Engineer: The site on this STAS/SEC14 domain-containing protein from bacteria is largely hydrophobic, with lysines and an aspartate among the greasy side chains. How does an 88-residue minibinder cover such a surface while accommodating those charges?

The target sequence is MQEITFITYKGVRILYEDLENAKQEDVLPWIERAKGVIRSQPEKSVLALLNVKNAKFDTEVTAALKEFAKGNEPYVKFAAVYGIEGLKEIIFKSVLTFTGRKNLVLCKTLEEAKDILASKV

The starting binder is MSLLELLRRARRLNPEAFKRRMVEFFKKEFPGDETKNVSEDDFSSDAQLELVPESVEALARMHGLSEKQTRAVFRRLRKFVKDFIKEN

Backbone model:
């Protein structure tokens, strides 16, 4: 179900962040586990694959989400996000264009996400 | 009226113009590598237009993206869709 685990793909260690089918009540407990794993890693070492397919949550946990993003930033080398489709994907890409962030991409498949992350070693 | 209902209404009024104008809107307003591959196929069905703005805002915040910029994208899209409906 909702999990966080390291996988090996083409010899590269990737942190698989699985929020597939997550509901609002799943997010905070998962965040607490995920930040512990991420922030125990060397700085700028984490290749993160986030799966948010069919995840359903909103902004009511604002403080936790902001802290999660800020606290993780020193540890993440690159992030690939899977599971955002259709108009949602285009909106998110538009926000990325606005922000100019260079170490996060949206991917159409898990295989694409893994390939991109493996290329960042 | 919700942004989702506006989007569905706009597409039903003129599906071919809607697809073309949505591509033009995103490429004009948000030009860059992330939006260069937006195509008419992305706006061809109601399923592709499914949207819960609060969930997109939460995902953006989870990744440290600007809340203000995220809401600005929604605001610009809403205005565009309303204008499209008036024209069609």
């Amino acid at each position: 179900m909702q999990e966080i685990t390291f996988i090996t793909y083409k010899g590269v260690r990737i942190l698989y962040e699985d929020l597939e089918n997550a509901k609002q009540e799943d997010v905070l407990p998962w965040i607490e586990r995920a930040k512990g794993v991420i922030r125990s890693q060397p700085e700028k070492s984490v290749l993160a694959l986030l799966n948010v397919k069919n995840a359903k949550f909103d902004t009511e946990v604002t403080a936790a989400l902001k802290e999660f993003a800020k606290g993780n930033e020193p540890y993440v080398k690159f992030a690939a996000v899977y599971g955002i489709e259709g108009l949602k994907e285009i909106i998110f890409k538009s926000v990325l264009t606005f922000t100019g962030r260079k170490n996060l991409v949206l991917c159409k498949t898990l295989e694409e996400a893994k390939d991109i992350l493996a290329s960042k070693v | 009226m919700s942004l989702l209902e506006l989007l569905r209404r706009a597409r039903r009024l003129n599906p071919e113009a809607f697809k073309r104008r949505m591509v033009e809107f995103f490429k004009k307003e948000f030009p860059g590598d992330e939006t260069k591959n937006v195509s008419e196929d992305d706006f061809s069905s109601d399923a592709q237009l499914e949207l819960v703005p609060e969930s997109v805002e939460a995902l953006a915040r989870m990744h440290g993206l600007s809340e203000k910029q995220t809401r600005a994208v929604f605001r610009r899209l809403r205005k565009f869709v309303k204008d499209f409906i008036k024209e069609n």

Analyst: It begins by laying its fourth and fifth helices, the loop between them and several earlier residues against the site. Every structure and binding effect we discuss is computed, with nothing measured. Each design mutates the baseline, meaning the best binder so far.

Engineer: What do glutamate 54 to aspartate and alanine 60 to proline do to binding?

Analyst: They are predicted to impair it severely. Both sit in the fourth helix. Asp54 still meets target Asp58, and position 60 still only grazes target Phe92, but binder Ser55, Ala58 and Leu59 lose contacts around target Phe57 and Asp58. Proline may distort the helix, though its effect isn't isolated.

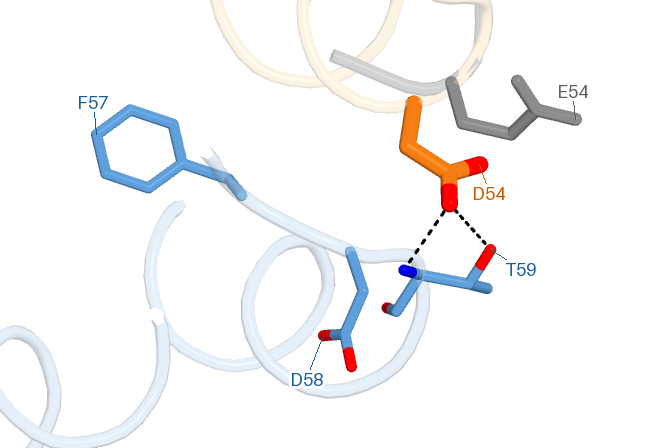
Glutamate 54 to aspartate near target Phe57, Asp58 and Thr59, with the old side chain gray, the new one orange and target residues blue. These views use one predicted model apiece and draw its polar contacts as dashes; the text follows the consensus of the predictions, so the two can differ.

Engineer: With arginine 61 to glutamate and histidine 63 to tyrosine, would binding suffer?

Analyst: Yes, predicted binding suffers. In the same helix, Glu61 removes a like-charge pairing with target Lys66 but gives up target Thr62 and Leu65. Tyr63 gains a hydrogen bond to target Glu17 and loses target Phe92, while binder Met62 leaves target Phe57. The lost packing may outweigh the polar gains.

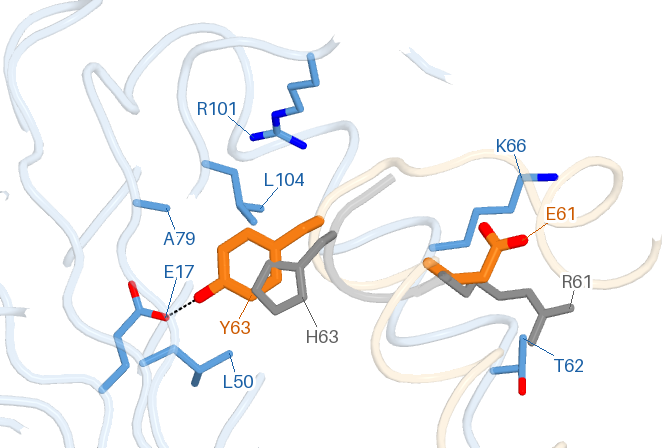
Histidine 63 to tyrosine and arginine 61 to glutamate, with target Glu17, Leu50, Thr62 and Lys66.

Engineer: Good or bad for binding: phenylalanine 43 to tyrosine with glycine 64 to leucine?

Analyst: Neither, by prediction, so the baseline stays. The binder adopts another pose, where position 43 in the third helix trades target Ile90 for Leu87. Loop residue Gly64 only brushed target Ala69, and leucine finds no stable partner.

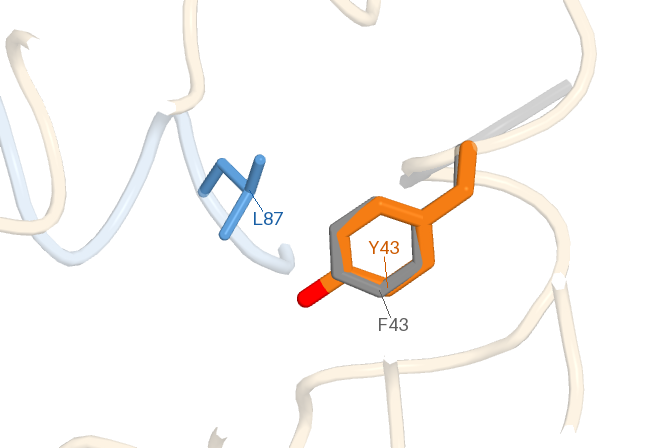
Phenylalanine 43 to tyrosine near target Leu87, with the old binder overlaid on the new pose.

Engineer: Judge glutamate 54 to asparagine with methionine 62 to tryptophan: does binding drop?

Analyst: Yes, it drops in the model. Asn54 trades target Asp58 for hydrogen bonds to target Lys88 and the Val52 backbone. Trp62 keeps methionine's hydrophobic partners, target Leu19, Phe57, Leu65 and Phe68, and adds Trp30, Leu50 and Val52. A few neighboring contacts disappear, but the contacts don't clearly explain the decline.

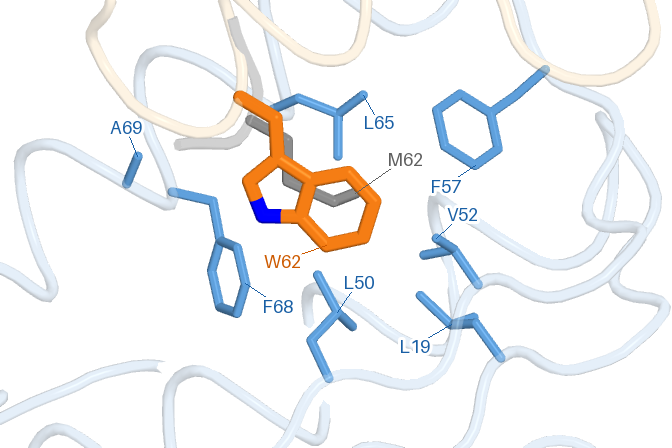
Methionine 62 to tryptophan among target Leu19, Leu50, Val52, Phe57, Leu65 and Phe68.

Engineer: Does leucine 65 to tyrosine with glutamine 69 to phenylalanine gain or lose affinity?

Analyst: It loses a great deal of predicted affinity. Tyr65, in the loop, retains leucine's partners, including target Phe92, Val95 and Leu96. Phe69 in the fifth helix adds target Thr99 to Phe98. However, binder Ala58 and Arg61 lose contacts, so the larger rings may displace the fourth helix.

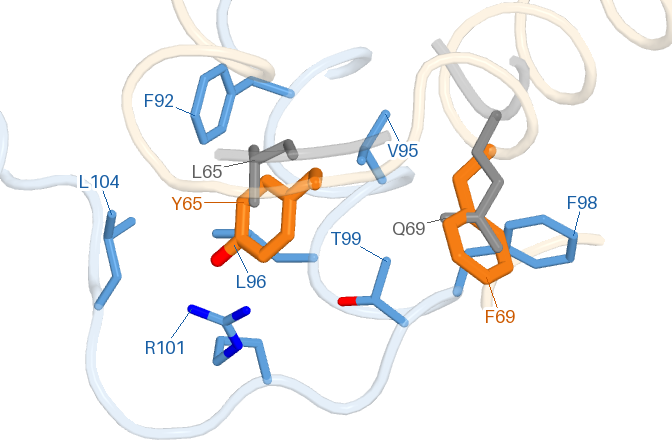
Leucine 65 to tyrosine and glutamine 69 to phenylalanine, with target Phe92, Val95, Leu96, Phe98 and Thr99.

Engineer: What are glutamate 50 to isoleucine and leucine 65 to valine likely to do?

Analyst: Likely diminish binding sharply, with no reliable pose predicted. Loop residue Glu50 hardly reached target Lys88, whereas binder Leu65 had a whole hydrophobic patch. Valine may be too short for it, but either mutation could be responsible.

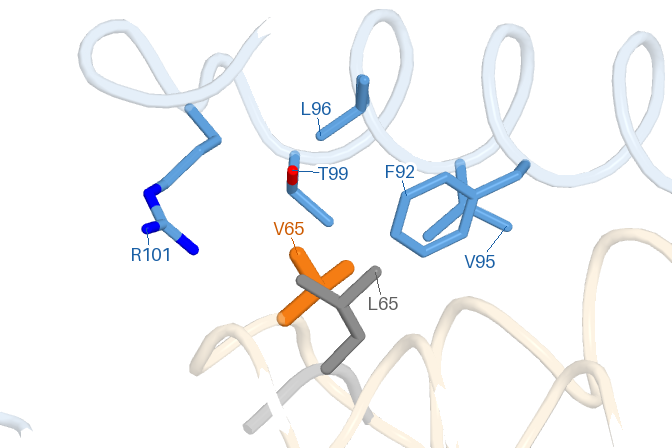
Leucine 65 to valine, with target Phe92, Val95, Leu96, Thr99 and Arg101.

Engineer: Explain the effect of glutamate 34 to aspartate with leucine 65 to tyrosine.

Analyst: Predicted binding is essentially unchanged, and neither is kept. The pose differs: loop residue 34 leaves target Lys93 and Leu96 to skim Ile90, and Tyr65 has no lasting contact. The contacts don't explain why this arrangement does as well.

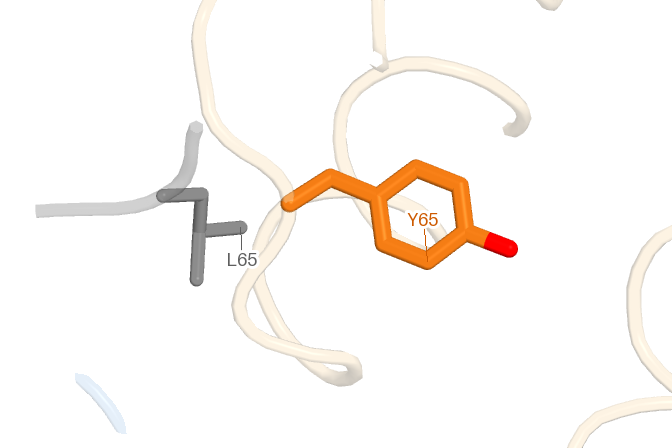
Leucine 65 to tyrosine, with the old binder overlaid on the new pose and no target residue near enough to draw.

Engineer: Would phenylalanine 30 to tyrosine and arginine 61 to asparagine hurt binding?

Analyst: No, predicted binding improves, and both enter the baseline. Loop residue Tyr30 keeps the ring against target Ser94 and Phe98. Asn61 gives up target Thr62 and Leu65 but still meets Lys66, now without a positive charge, and binder Met62 gains target Trp30. Relieved repulsion is plausible, though the two mutations share the credit.

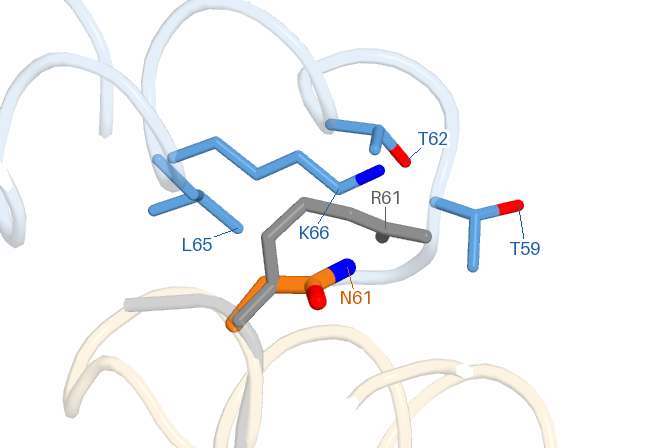
Arginine 61 to asparagine beside target Thr59, Thr62, Leu65 and Lys66.

Engineer: Good or bad: leucine 7 to phenylalanine with threonine 35 to aspartate?

Analyst: Very bad, in a prediction that yields no dependable pose. Leu7 in the first helix rested on target Leu87, and loop residue Thr35 grazed target Ser94. Added bulk or added charge could be the cause.

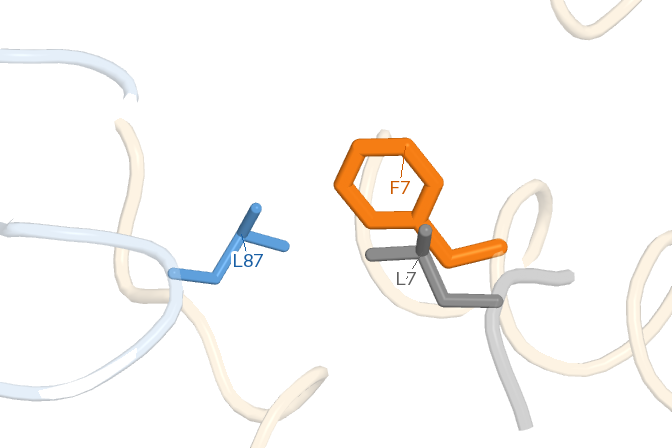
Leucine 7 to phenylalanine beside target Leu87.

Engineer: Does binding drop with threonine 35 to tyrosine and valine 73 to phenylalanine?

Analyst: Yes, computed binding drops. In an altered pose, Tyr35 reaches target Leu87 and Ile90, but position 73 in the fifth helix loses target Ile91 and finds no steady replacement. A ring may be too bulky there.

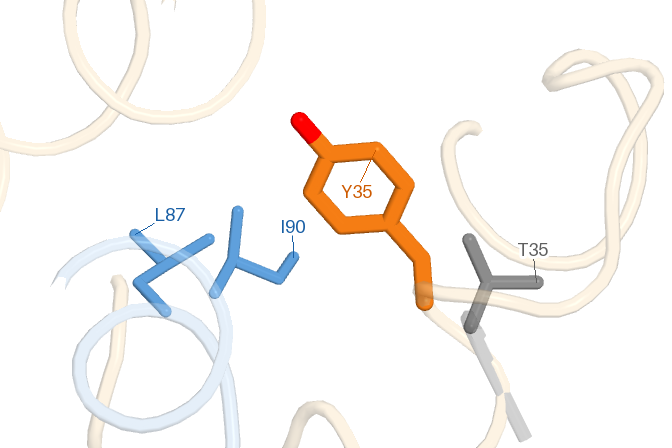
Threonine 35 to tyrosine near target Leu87 and Ile90, with the old binder overlaid on the new pose.

Engineer: Is affinity gained or lost with glutamate 34 to leucine and asparagine 61 to proline?

Analyst: Much is lost, the model predicts. The binder shifts, Leu34 keeps only a glancing hold on target Lys93 and none on Leu96, and Pro61 leaves target Lys66. Proline lacks the backbone amide hydrogen a helix relies on, which may contribute.

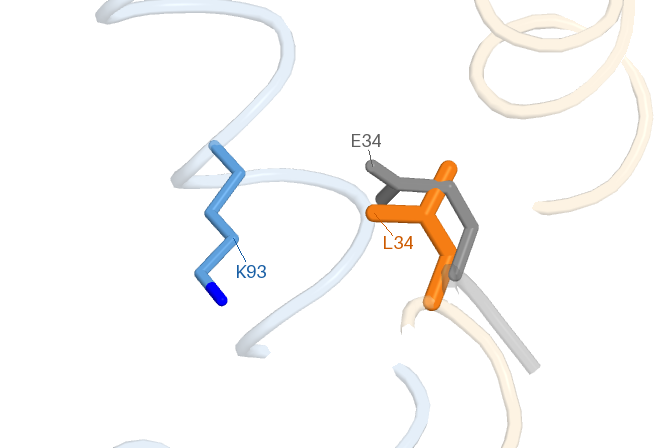
Glutamate 34 to leucine near target Lys93, with the old binder overlaid on the new pose.

Engineer: What's the likely effect of asparagine 61 to aspartate with serine 66 to valine?

Analyst: Likely much weaker binding, and no convincing pose is predicted. Asn61 lay against target Lys66, while loop residue Ser66 made a backbone hydrogen bond to target Thr99. Aspartate might seem to suit a lysine, but valine could disturb the loop, and the effects can't be separated.

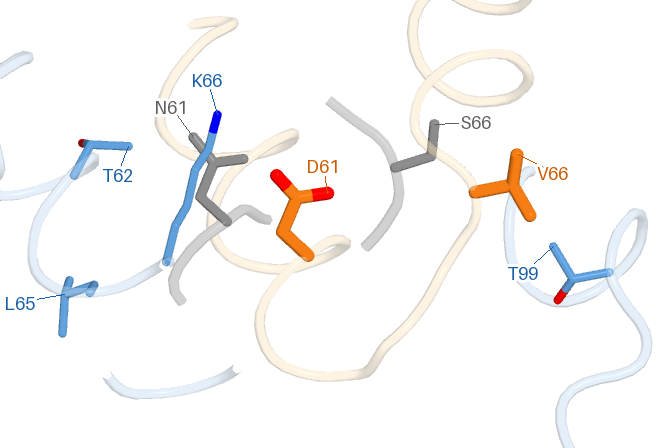
Asparagine 61 to aspartate and serine 66 to valine, with target Thr62, Leu65, Lys66 and Thr99.

Engineer: What do glutamate 50 to histidine and phenylalanine 74 to histidine do?

Analyst: They greatly impair modelled binding. The pose changes, moving position 50 from the edge of target Lys88 to Asp58 and Thr59. Position 74 in the fifth helix loses target Ile91, plausibly because a polar ring suits that greasy partner poorly.

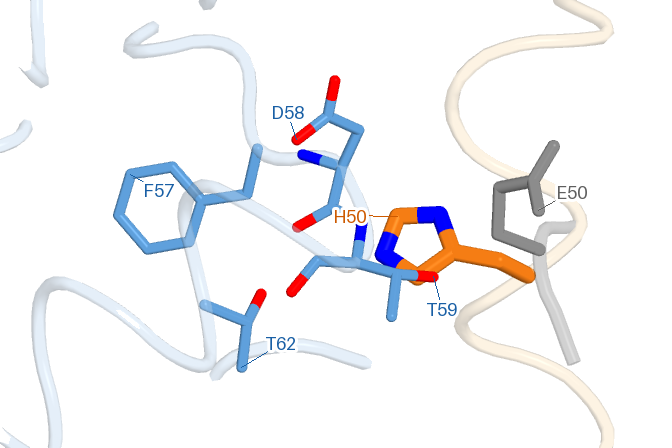
Glutamate 50 to histidine near target Phe57, Asp58, Thr59 and Thr62, with the old binder overlaid on the new pose.

Engineer: Would binding suffer with aspartate 42 to isoleucine and leucine 59 to tyrosine?

Analyst: Yes, heavily, by prediction. The binder docks differently, with third-helix position 42 moving from target Ile90 to Leu87. Leu59 nestled against target Val52, Phe57 and Ile84, whereas tyrosine merely brushes Ile90. Its larger, hydroxyl-bearing ring may not fit the original niche.

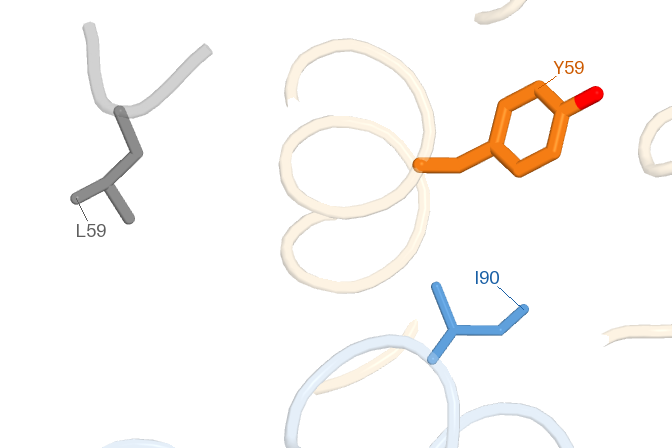
Leucine 59 to tyrosine near target Ile90, with the old binder overlaid on the new pose.

Engineer: Good or bad: aspartate 42 to glutamate with alanine 58 to glutamine?

Analyst: Good, as computed, and both join the baseline. Glu42 stays on target Ile90. From the fourth helix, Gln58 keeps target Phe57, reaches Thr62 and Leu65, and hydrogen bonds to Thr62 and the Asp58 backbone. Its length and amide appear to suit this partly polar rim, although it isn't tested alone. Other contacts shift both ways, with binder Ser55 losing its hydrogen bond and binder Phe26 gaining target Ser94.

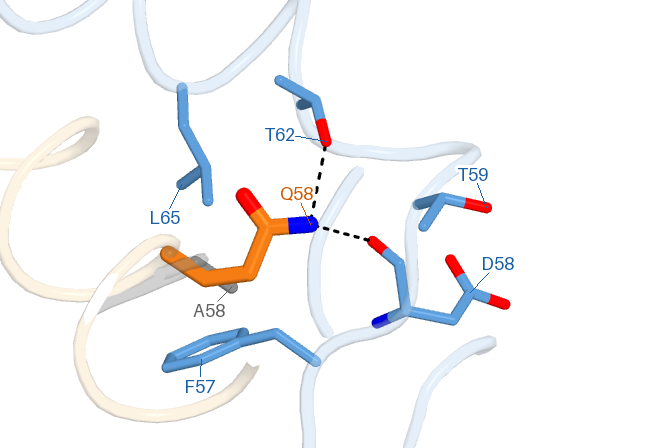
Alanine 58 to glutamine among target Phe57, Asp58, Thr59, Thr62 and Leu65.

Engineer: Judge phenylalanine 26 to leucine with glutamate 67 to tyrosine: does binding fall?

Analyst: Yes, it falls steeply in the prediction, leaving no trustworthy pose. Phe26 in the second helix covered target Leu87, Ile90, Ile91 and Ser94. Glu67 in the fifth formed a salt bridge with target Lys66. Both the smaller side chain and the missing charge could matter.

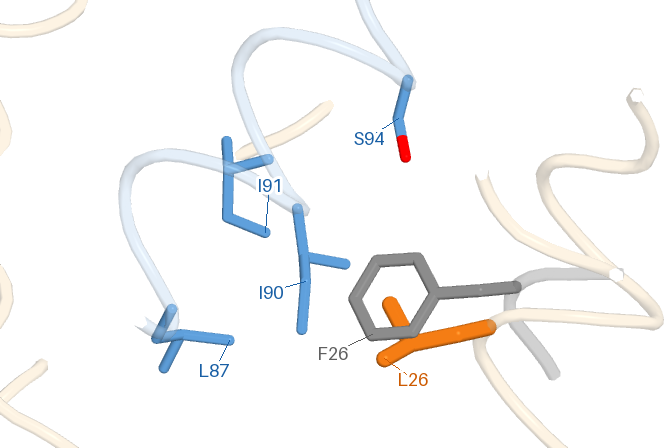
Phenylalanine 26 to leucine beside target Leu87, Ile90, Ile91 and Ser94.

Engineer: Does phenylalanine 26 to leucine with leucine 65 to tyrosine gain or lose affinity?

Analyst: Predicted affinity is far lower. In a different pose, Leu26 scarcely reaches target Leu87, and Tyr65 leaves the patch around target Phe92. Since an earlier Tyr65 design held level, suspicion leans toward Leu26, though the backgrounds differ.

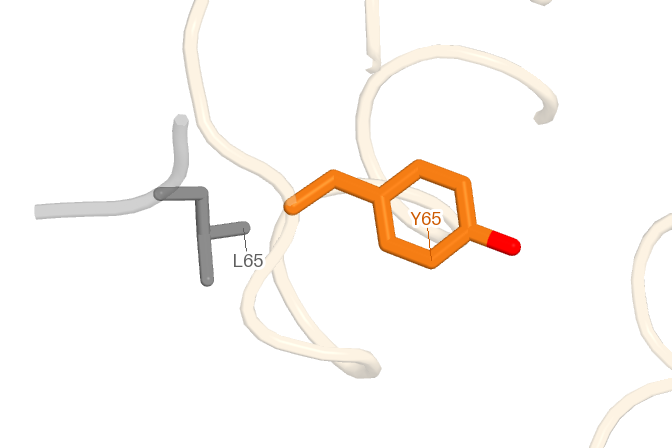
Leucine 65 to tyrosine, with the old binder overlaid on the new pose and no target residue within drawing range.

Engineer: What are phenylalanine 26 to tryptophan and glutamine 69 to tyrosine likely to do?

Analyst: Likely weaken binding greatly, and the model settles on no pose. Gln69 lay on target Phe98 and Thr99 and hydrogen bonded to the Phe98 backbone. Tyrosine may not reproduce that bond, and tryptophan may crowd the target helix around Ile90.

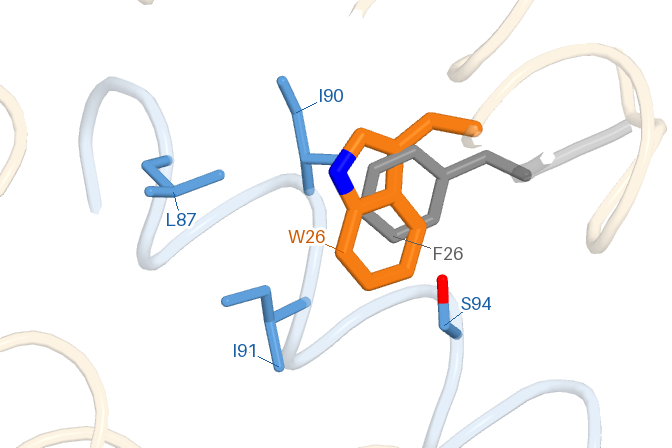
Phenylalanine 26 to tryptophan beside target Leu87, Ile90, Ile91 and Ser94.

Engineer: Explain what leucine 65 to isoleucine and valine 73 to isoleucine do.

Analyst: They impair predicted binding severely. Ile65 keeps target Phe92, Val95 and Leu96 but loses Arg101, while Ile73 trades target Phe98 for Ile91. Binder Phe26, Tyr30 and Leu51 each shed a contact, though Ala60 and Leu77 gain one. Shape may matter even among similar hydrophobic residues.

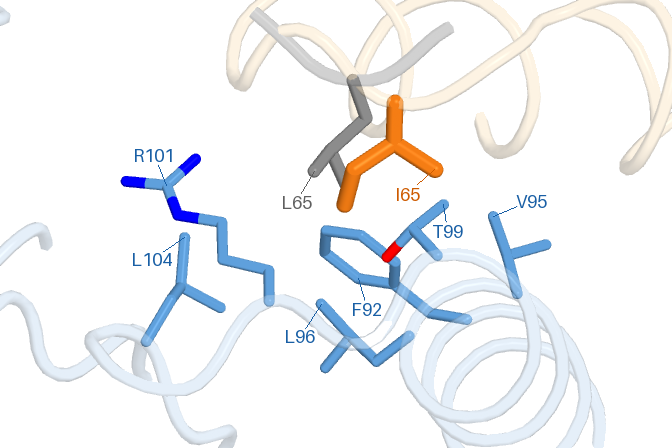
Leucine 65 to isoleucine, with target Phe92, Val95, Leu96 and Arg101.

Engineer: Which design is best overall?

Analyst: The one carrying Tyr30, Glu42, Gln58 and Asn61. It is predicted to bind far better than the start, with a confidently modelled interface.

Its sequence is MSLLELLRRARRLNPEAFKRRMVEFFKKEYPGDETKNVSEDEFSSDAQLELVPESVEQLANMHGLSEKQTRAVFRRLRKFVKDFIKEN

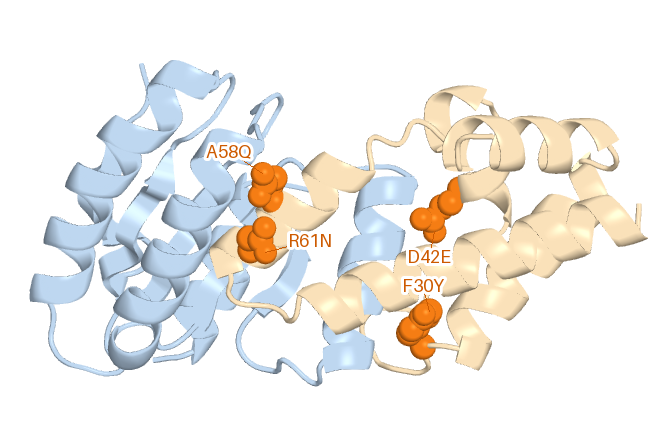
The final complex, with the target pale blue, the binder pale orange and side chains that differ from the start as orange spheres.

Engineer: What does this target want from a binder?

Analyst: The predictions favor closely fitted hydrophobic residues: binder Phe26 over target Leu87, Ile90 and Ile91, Leu59 by target Val52 and Ile84, flexible Met62 by target Phe57 and Phe68, Leu65 on target Phe92, Val95 and Leu96, and Val73 and Phe74 along that same target helix.

At the rim, they favor binder Tyr30 on target Phe98, hydrogen-bonding glutamines at 58 and 69, and neutral Asn61 plus acidic Glu67 beside target Lys66. They disfavor proline in the fourth helix and, generally, resizing the hydrophobic anchors, even when that adds contacts. Because every mutation comes paired, these single-position preferences remain inferences.